The target is a RusA family crossover junction endodeoxyribonuclease from Corynebacterium.

Target sequence: MIQFEVNGIPARQGSKNLIRRGGKTWMVENDKNLPAWRDAIKRAAPALEAPLNIPLTVSAEIRLASPKKPQFEAPATRNAGDLDKYARAIGDALEQAGVIRDDSRICQWHLMKRFAKEGEQLGALITIEPH

Starting nanobody, numbered sequentially along the chain: EVQLVESGGGLVRAGGSLRLSCAASLRTFTFGIFVIGWFRQDPGKEREFVAAINWFDGSTSYPDSVKGRFTISKDNARNAVYLQMNNLKPEDTAVYYCAVRLLLRRSKGKYVYWGQGTQVTVSS

A model of the two together, with the target as the first chain:
Amino acid sequence: MIQFEVNGIPARQGSKNLIRRGGKTWMVENDKNLPAWRDAIKRAAPALEAPLNIPLTVSAEIRLASPKKPQFEAPATRNAGDLDKYARAIGDALEQAGVIRDDSRICQWHLMKRFAKEGEQLGALITIEPH
Amino acid sequence: EVQLVESGGGLVRAGGSLRLSCAASLRTFTFGIFVIGWFRQDPGKEREFVAAINWFDGSTSYPDSVKGRFTISKDNARNAVYLQMNNLKPEDTAVYYCAVRLLLRRSKGKYVYWGQGTQVTVSS
């Protein structure tokens, strides 16, 4: 089992905006925290000799900021974001960090998102296990 | 720090069996990402690789000289690794060492922790 903490503002991947510049149009990620979040994952992840290249289970406990007046006891509003988009960011960062060979090795995700407790840092606890 | 203690060596007749044990004071130093290997050495010769097990995924490796005769296994609860040696030959006579290789880039693929060794003697 590999387990490590990531501190930072969790970000989503896979939601794109169109940008026009110089008469050209292209797609960019709309979550502005995504570059910093990927980088935080890469820095926290173990620097493996070689990427894991077996079927894997990845778990993530995602700690999000609570608004001043939360609608729910959990981050379940539209602005809290979809769990699958958080998974996309984590899987891509793990691949980019050389922890896993390819995010297709992930056969099972165990994801949750919650509000960070008082005094707790935003981020995620990431666990990687053989499937 | 990792401490390794081998046991189970001794004298056995050719064709016999022995089971070596490597008790390890393992910590989660490398997030459980290491290999435990067995090596053997005759006096005046270089150490020879015998078997390895990946602690993370349980995968094993053997050279052709022992494949089919030797089996490496692990016990997570006991922090122990075993080498089952069957159909022993006089050529298997050596001091057997267990060792740890960290699967981290900084470790450069080297076994860095070694036990004191246990003698195995196979008589004809």

None of these binders was made or tested, so every structure and binding effect is a prediction.

## Step 1: CDR1 and CDR3

The prediction placed Phe31→Asp, Ile33→Arg and Leu103→Pro far below the starting design, which remained the baseline. Phe31 had rested on target Pro46, Ile33 had packed against target Ile2 and Leu48, and Leu103 had shared a backbone hydrogen bond with target Glu49. The variant could not be positioned reliably. Charges beside nonpolar residues may have been costly, as may proline's missing backbone NH.

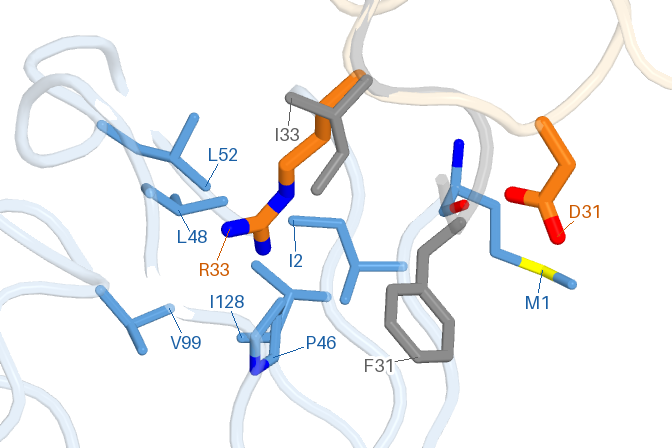
Phe31→Asp and Ile33→Arg overlaid on the earlier pose near target Ile2, Pro46 and Leu48, with old side chains gray, new ones orange and target residues blue. Here and below, any dashes link polar atoms that lie close in one sampled model; only those that persist from model to model count as bonds in the text.

## Step 2: Position 103

Leu103→Thr, in CDR3, raised the predicted affinity and became the baseline. Threonine kept the backbone hydrogen bond with target Glu49 and added packing against it, perhaps because a small polar side chain suits that charged neighbor. In CDR1, Gly32 gained a backbone hydrogen bond with target Met1, while packing was lost between Phe31 and target Pro46 and between Ile33 and target Leu48.

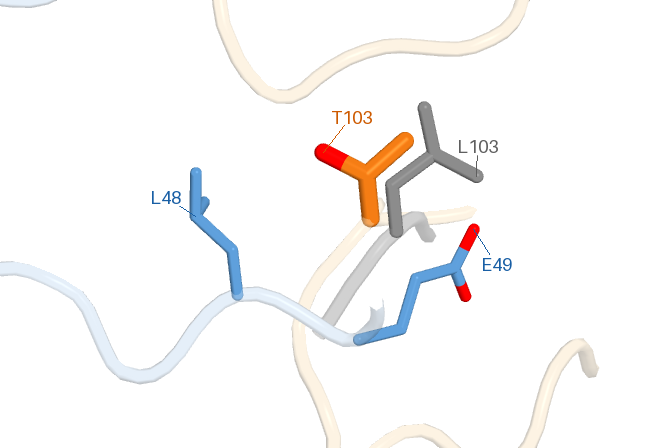
Leu103→Thr beside target Leu48 and Glu49.

## Step 3: Positions 31 and 104

With Phe31→Leu and Leu104→Arg installed, the nanobody was expected to be a far poorer binder, and neither edit was kept. Phe31 had only grazed target Met1, as Leu104 had target Pro46 through Glu49. No dependable binding arrangement emerged, and such light contacts did not explain so large a loss.

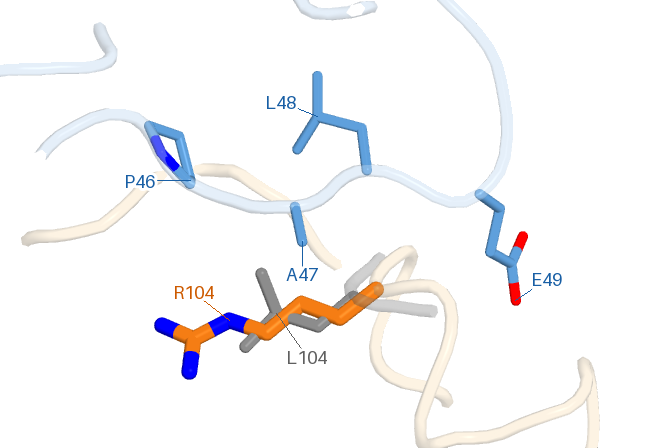
Leu104→Arg alongside target Pro46, Ala47, Leu48 and Glu49.

## Step 4: CDR2 and CDR3

Phe56→Ile, Thr103→Leu and Leu104→Ile greatly hindered predicted binding, so the baseline stood. Phe56, in CDR2, had covered a largely hydrophobic target patch formed by Met1, Ile2, Leu52, Ile54, Leu56, Ile128, Glu129 and Pro130. The variant's placement was uncertain. Isoleucine may have been too small to replace the ring, although this step also undid the helpful threonine at 103.

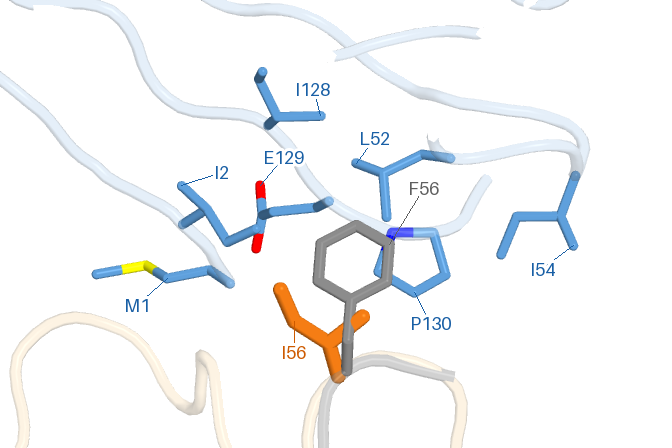
Phe56→Ile overlaid on the earlier pose among target Ile2, Leu52, Ile54, Ile128 and Pro130.

## Step 5: Positions 30, 32 and 102

Modelled binding suffered with Thr30→Ile, Gly32→Asn and Leu102→Ile, and the edits were dropped. Thr30 had brushed target Met1, Ile2 and Gln3, whereas isoleucine reached only Gln3. Asn32 preserved the backbone bond to target Met1, position 102 still skimmed target Glu49, and Ile33 regained packing on target Leu48. These modest shifts offered no clear cause.

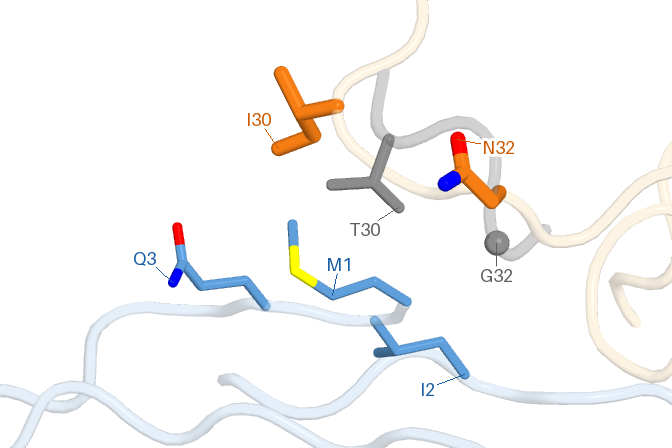
Gly32→Asn and Thr30→Ile near target Met1, Ile2 and Gln3.

## Step 6: Positions 30, 102 and 103

When Thr30→Leu, Leu102→Asn and Thr103→His were introduced, the computed complex was much weaker, leaving the baseline unchanged. Of the three original residues, only Thr103 had engaged the target firmly, at Glu49. Histidine's ring may have fitted poorly there, but without a trustworthy structure of the variant this remained a guess.

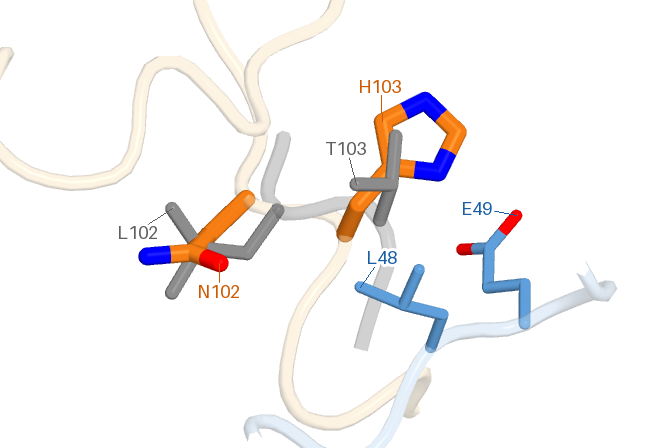
Thr103→His and Leu102→Asn by target Leu48 and Glu49.

## Step 7: Three neighbors in CDR1

Thr30→Asp, Phe31→Ile and Gly32→His ranked far beneath the baseline in predicted binding and were discarded. This stretch had run along the target's N-terminus, with Gly32 bonded to the backbone of target Met1. The new contacts could not be assigned with confidence. Replacing a flexible glycine and both preceding residues may have reshaped the loop.

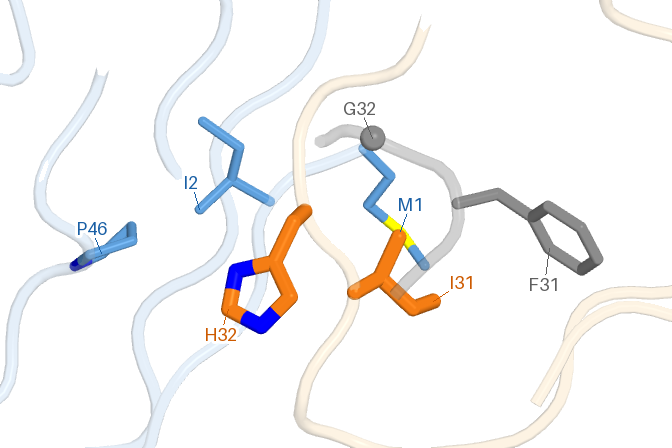
Gly32→His and Phe31→Ile with target Met1, Ile2 and Pro46.

## Step 8: CDR1 and CDR2

Thr30→Glu, Gly32→Asn and Phe56→Val sent predicted affinity sharply down, and none was retained. No reliable complex was obtained. Asn32 had still allowed the backbone bond to target Met1 in step 5, so suspicion fell more on valine, which offers the hydrophobic patch much less surface than phenylalanine. The new charge at 30 could also have contributed.

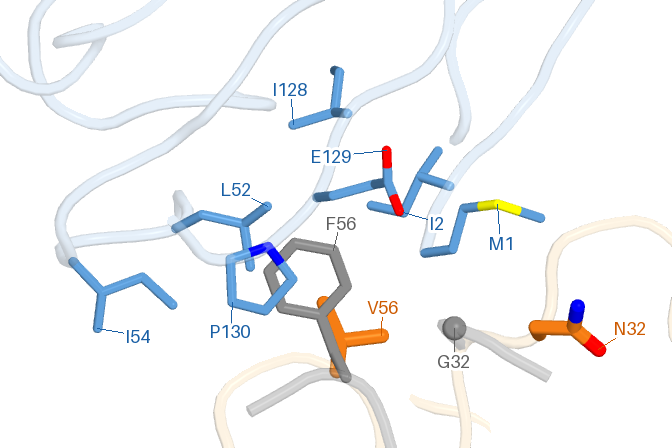
Phe56→Val and Gly32→Asn near target Met1, Ile2, Leu52, Ile54 and Ile128.

## Step 9: Position 33

With Ile33→Asn alone, the design was predicted to be a much inferior binder, so isoleucine stayed. Ile33 had packed against target Ile2, and the variant found no convincing position on the target. Asparagine is similar in size but polar, and burying an amide without hydrogen bond partners is costly. This suggested that position 33 needed a nonpolar side chain.

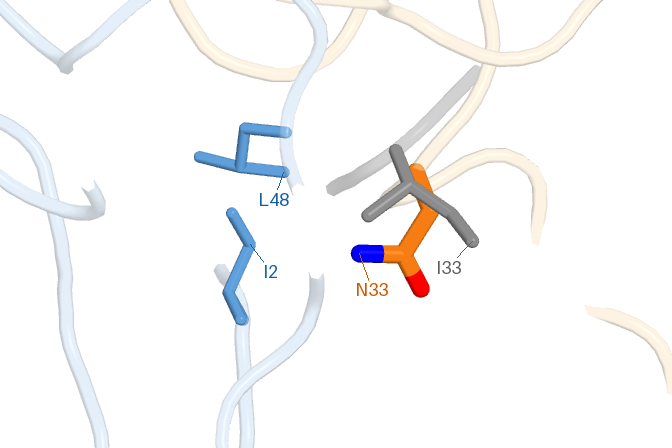
Ile33→Asn overlaid on the earlier pose beside target Ile2 and Leu48.

## Step 10: Position 30

For this binder, Thr30→Met was roughly neutral in predicted binding and was not adopted. Threonine had lightly touched target Met1, Ile2 and Gln3, while methionine made no lasting contact. In this setting, there was apparently little to lose and nothing gained from the longer side chain.

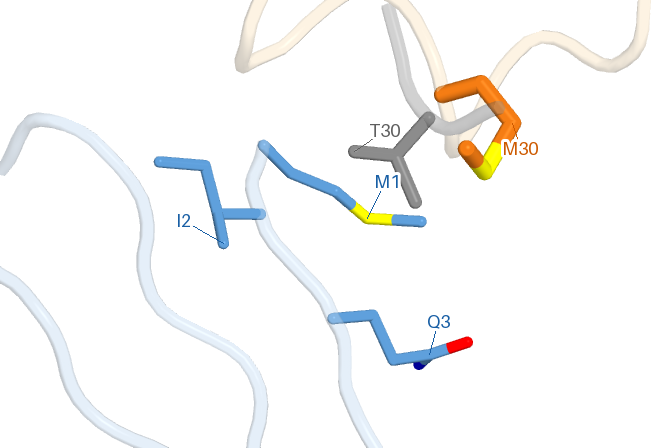
Thr30→Met near target Met1, Ile2 and Gln3.

## Step 11: Position 31

With Phe31→Val, computed binding declined, and the baseline held. Phenylalanine had only brushed target Met1, whereas valine packed against target Ile2. The added hydrophobic contact did not account for the result, and it showed that a new contact need not improve the whole interface.

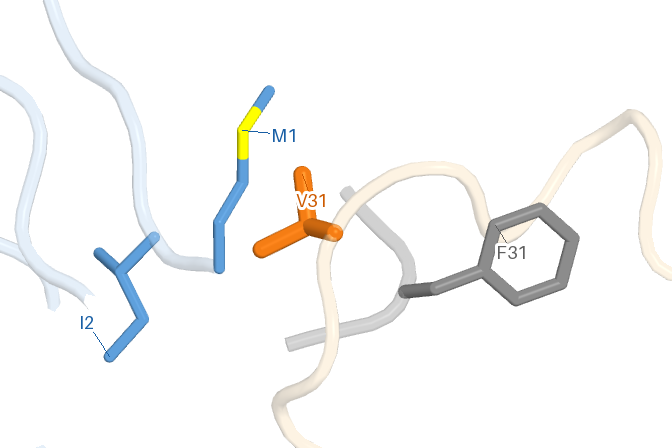
Phe31→Val beside target Met1 and Ile2.

## Step 12: Positions 33, 102 and 104

Introducing Ile33→Phe, Leu102→Ile and Leu104→Asn made the predicted complex far weaker, and all three were set aside. Ile33 had sat against target Ile2, while both leucines had made only glancing contacts. The variant's binding geometry was unresolved. An aromatic ring may have crowded position 33, though the CDR3 edits could also have disturbed their loop.

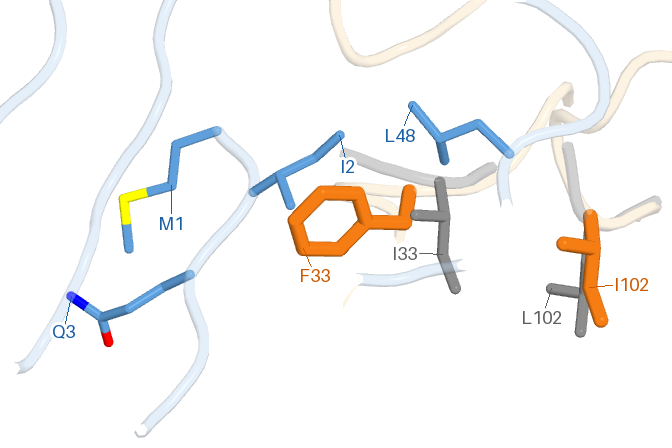
Ile33→Phe and Leu102→Ile overlaid on the earlier pose with target Met1, Ile2, Gln3 and Leu48.

## Step 13: Positions 28 and 31

The prediction put Thr28→Pro with Phe31→Ala above the baseline, and both were carried forward. Pro28 grazed target Met1 where threonine had made no steady contact, and Ala31 touched it as lightly as phenylalanine had. The clearer change came at unedited binder Phe29, which gained packing on target Met1 and a backbone hydrogen bond with target Gln3. A stiffer backbone at 28, less bulk at 31, or both may have repositioned CDR1.

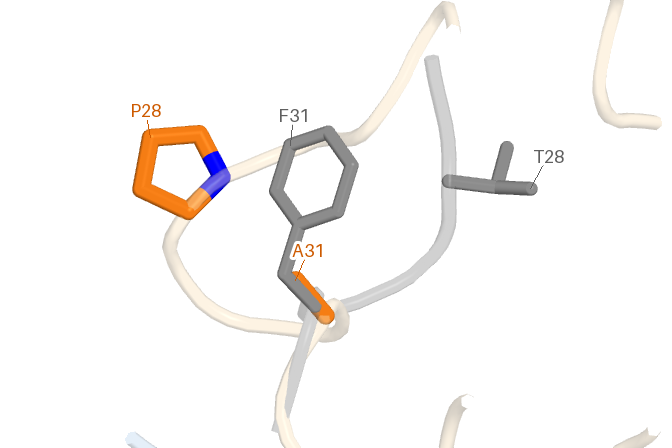
Phe31→Ala and Thr28→Pro, with no target residue close enough to be drawn.

## Step 14: Within CDR3

Thr103→Tyr, Arg105→His and Gly109→Tyr lowered predicted affinity steeply and were not kept. Thr103 had gripped target Glu49, and Gly109 had lacked a consistent partner. Arg105 had hydrogen bonded to the backbones of target Ala47 and Leu48 and packed on Glu49. The variant could not be placed with confidence. Histidine, shorter and mostly uncharged, was plausibly a poor substitute for arginine, but its effect was not isolated.

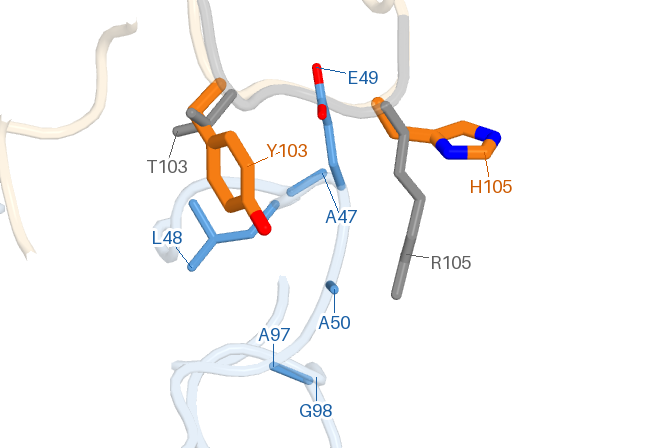
Arg105→His and Thr103→Tyr near target Ala47, Leu48, Glu49 and Ala50.

## Step 15: Positions 57 and 103

Carrying Asp57→Ser and Thr103→Tyr, the nanobody was expected to bind far worse, so the baseline remained. Ser57 packed on target Ile54, which aspartate had only skimmed. Tyr103 kept the backbone bond to target Glu49 and spread across target Leu48, Glu49 and Ala50. However, binder Phe29 lost its backbone bond to target Gln3. The local gains may have shifted the binder at the expense of CDR1.

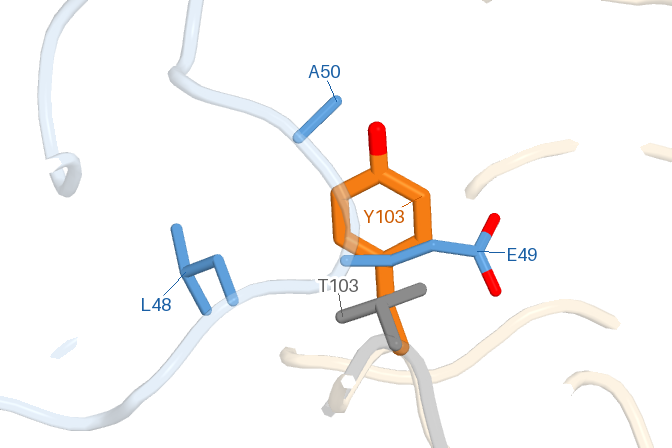
Thr103→Tyr beside target Leu48, Glu49 and Ala50.

## Step 16: Positions 104, 105 and 109

Leu104→Tyr, Arg105→Leu and Gly109→Ala severely hindered modelled binding and were rejected. No credible bound arrangement emerged. Of the original residues, Arg105 had made the substantial contacts, along target Ala47 through Glu49. Leucine has neither a positive charge nor side-chain hydrogen bond donors, which may have mattered, as may the added bulk at 104 and 109.

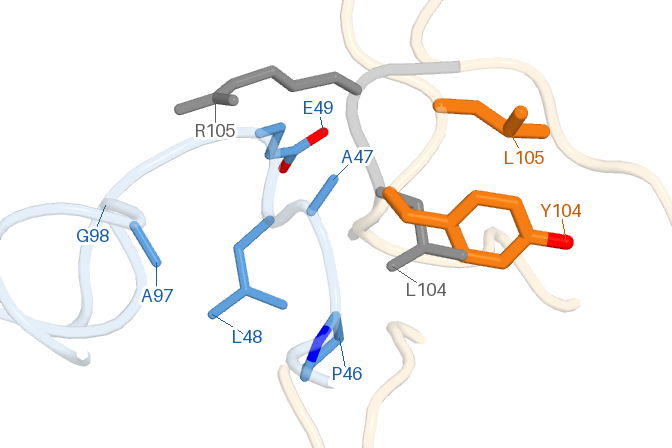
Leu104→Tyr and Arg105→Leu overlaid on the earlier pose along target Pro46 through Glu49.

## Step 17: Positions 29, 30 and 33

With Phe29→Arg, Thr30→Met and Ile33→Val, predicted binding improved, giving a new baseline. Arg29 kept the backbone bond and packing with target Gln3 and added another hydrogen bond to it. Met30 packed on target Ile2 and Pro46, whereas Thr30 had by then lost regular contact. Val33 preserved the packing on target Ile2, while binder positions 29 and 56 stopped packing on target Met1. Since Met30 had been neutral in step 10, its new contacts probably depended on the altered loop around it.

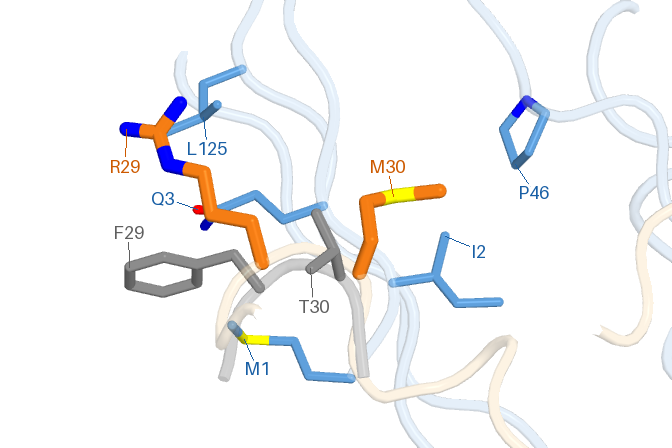
Phe29→Arg and Thr30→Met near target Ile2, Gln3, Pro46 and Leu125.

## Step 18: Positions 29 and 109

When Arg29→Phe and Gly109→Ala were introduced, the modelled complex was much weaker, and neither was kept. Position 29 lost its hold on target Gln3, and Met30 came away from target Ile2 and Pro46, although Phe56 recovered packing on target Met1. Position 109 grazed target Glu49 as before. This suggested that Arg29 helped to seat Met30, though a cost from alanine could not be excluded.

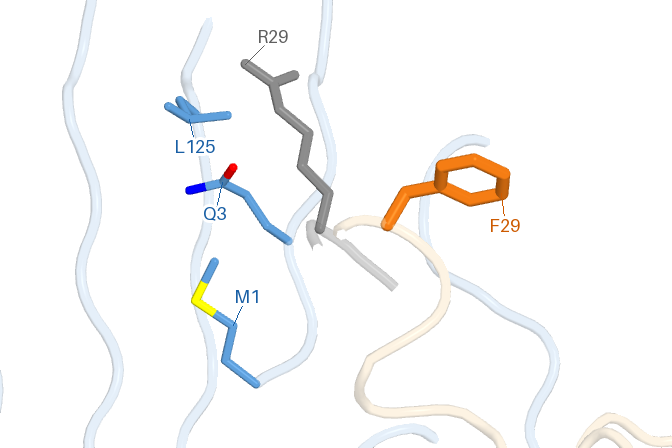
Arg29→Phe with target Met1, Gln3 and Leu125.

## What the predictions favored

The best design came from step 17 and was predicted to bind far better than the starting nanobody, with a confidently modelled interface. It carried Thr28→Pro, Phe29→Arg, Thr30→Met, Phe31→Ala, Ile33→Val and Leu103→Thr.

Final sequence: EVQLVESGGGLVRAGGSLRLSCAASLRPRMAGVFVIGWFRQDPGKEREFVAAINWFDGSTSYPDSVKGRFTISKDNARNAVYLQMNNLKPEDTAVYYCAVRLTLRRSKGKYVYWGQGTQVTVSS

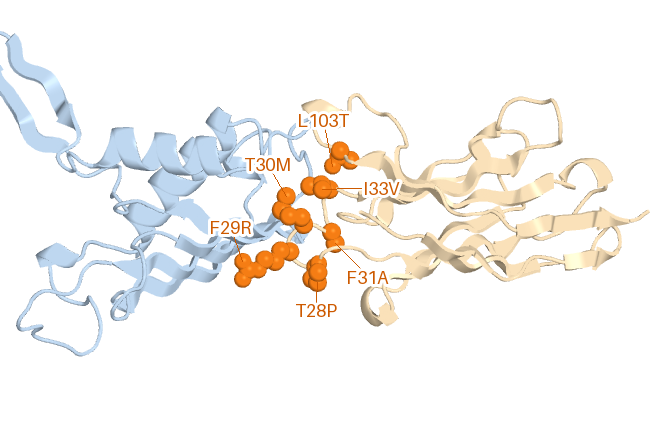
The whole final complex, with the target pale blue, the binder pale orange and side chains that differ from the start as orange spheres.

The predictions favored a hydrophobic center flanked by backbone hydrogen bonds. At the center, the binder's aromatic Phe56 covered target Ile2, Leu52, Ile54, Leu56 and Ile128 through Pro130. Beside it, Asp57 leaned on target Ile54, and a branched nonpolar residue at 33, isoleucine or valine, met target Ile2.

On one flank, binder Arg29 and Gly32 bonded to target Gln3 and Met1, while the flexible, nonpolar Met30 reached target Ile2 and Pro46 from a loop containing Pro28 and Ala31. On the other, target Glu49 received a salt bridge from binder Arg101, which was never edited, and a backbone bond and packing from the small, polar Thr103. Binder Arg105 held the backbone of target Ala47 and Leu48.

Single edits argued against asparagine at 33, valine at 31 and leucine at 103. Combined edits argued, less directly, against shrinking Phe56, placing rings at 103, or replacing Gly32, Arg105 or the newly installed Arg29. Overall, the predictions favored added packing only where the backbone hydrogen bonds on both flanks were preserved.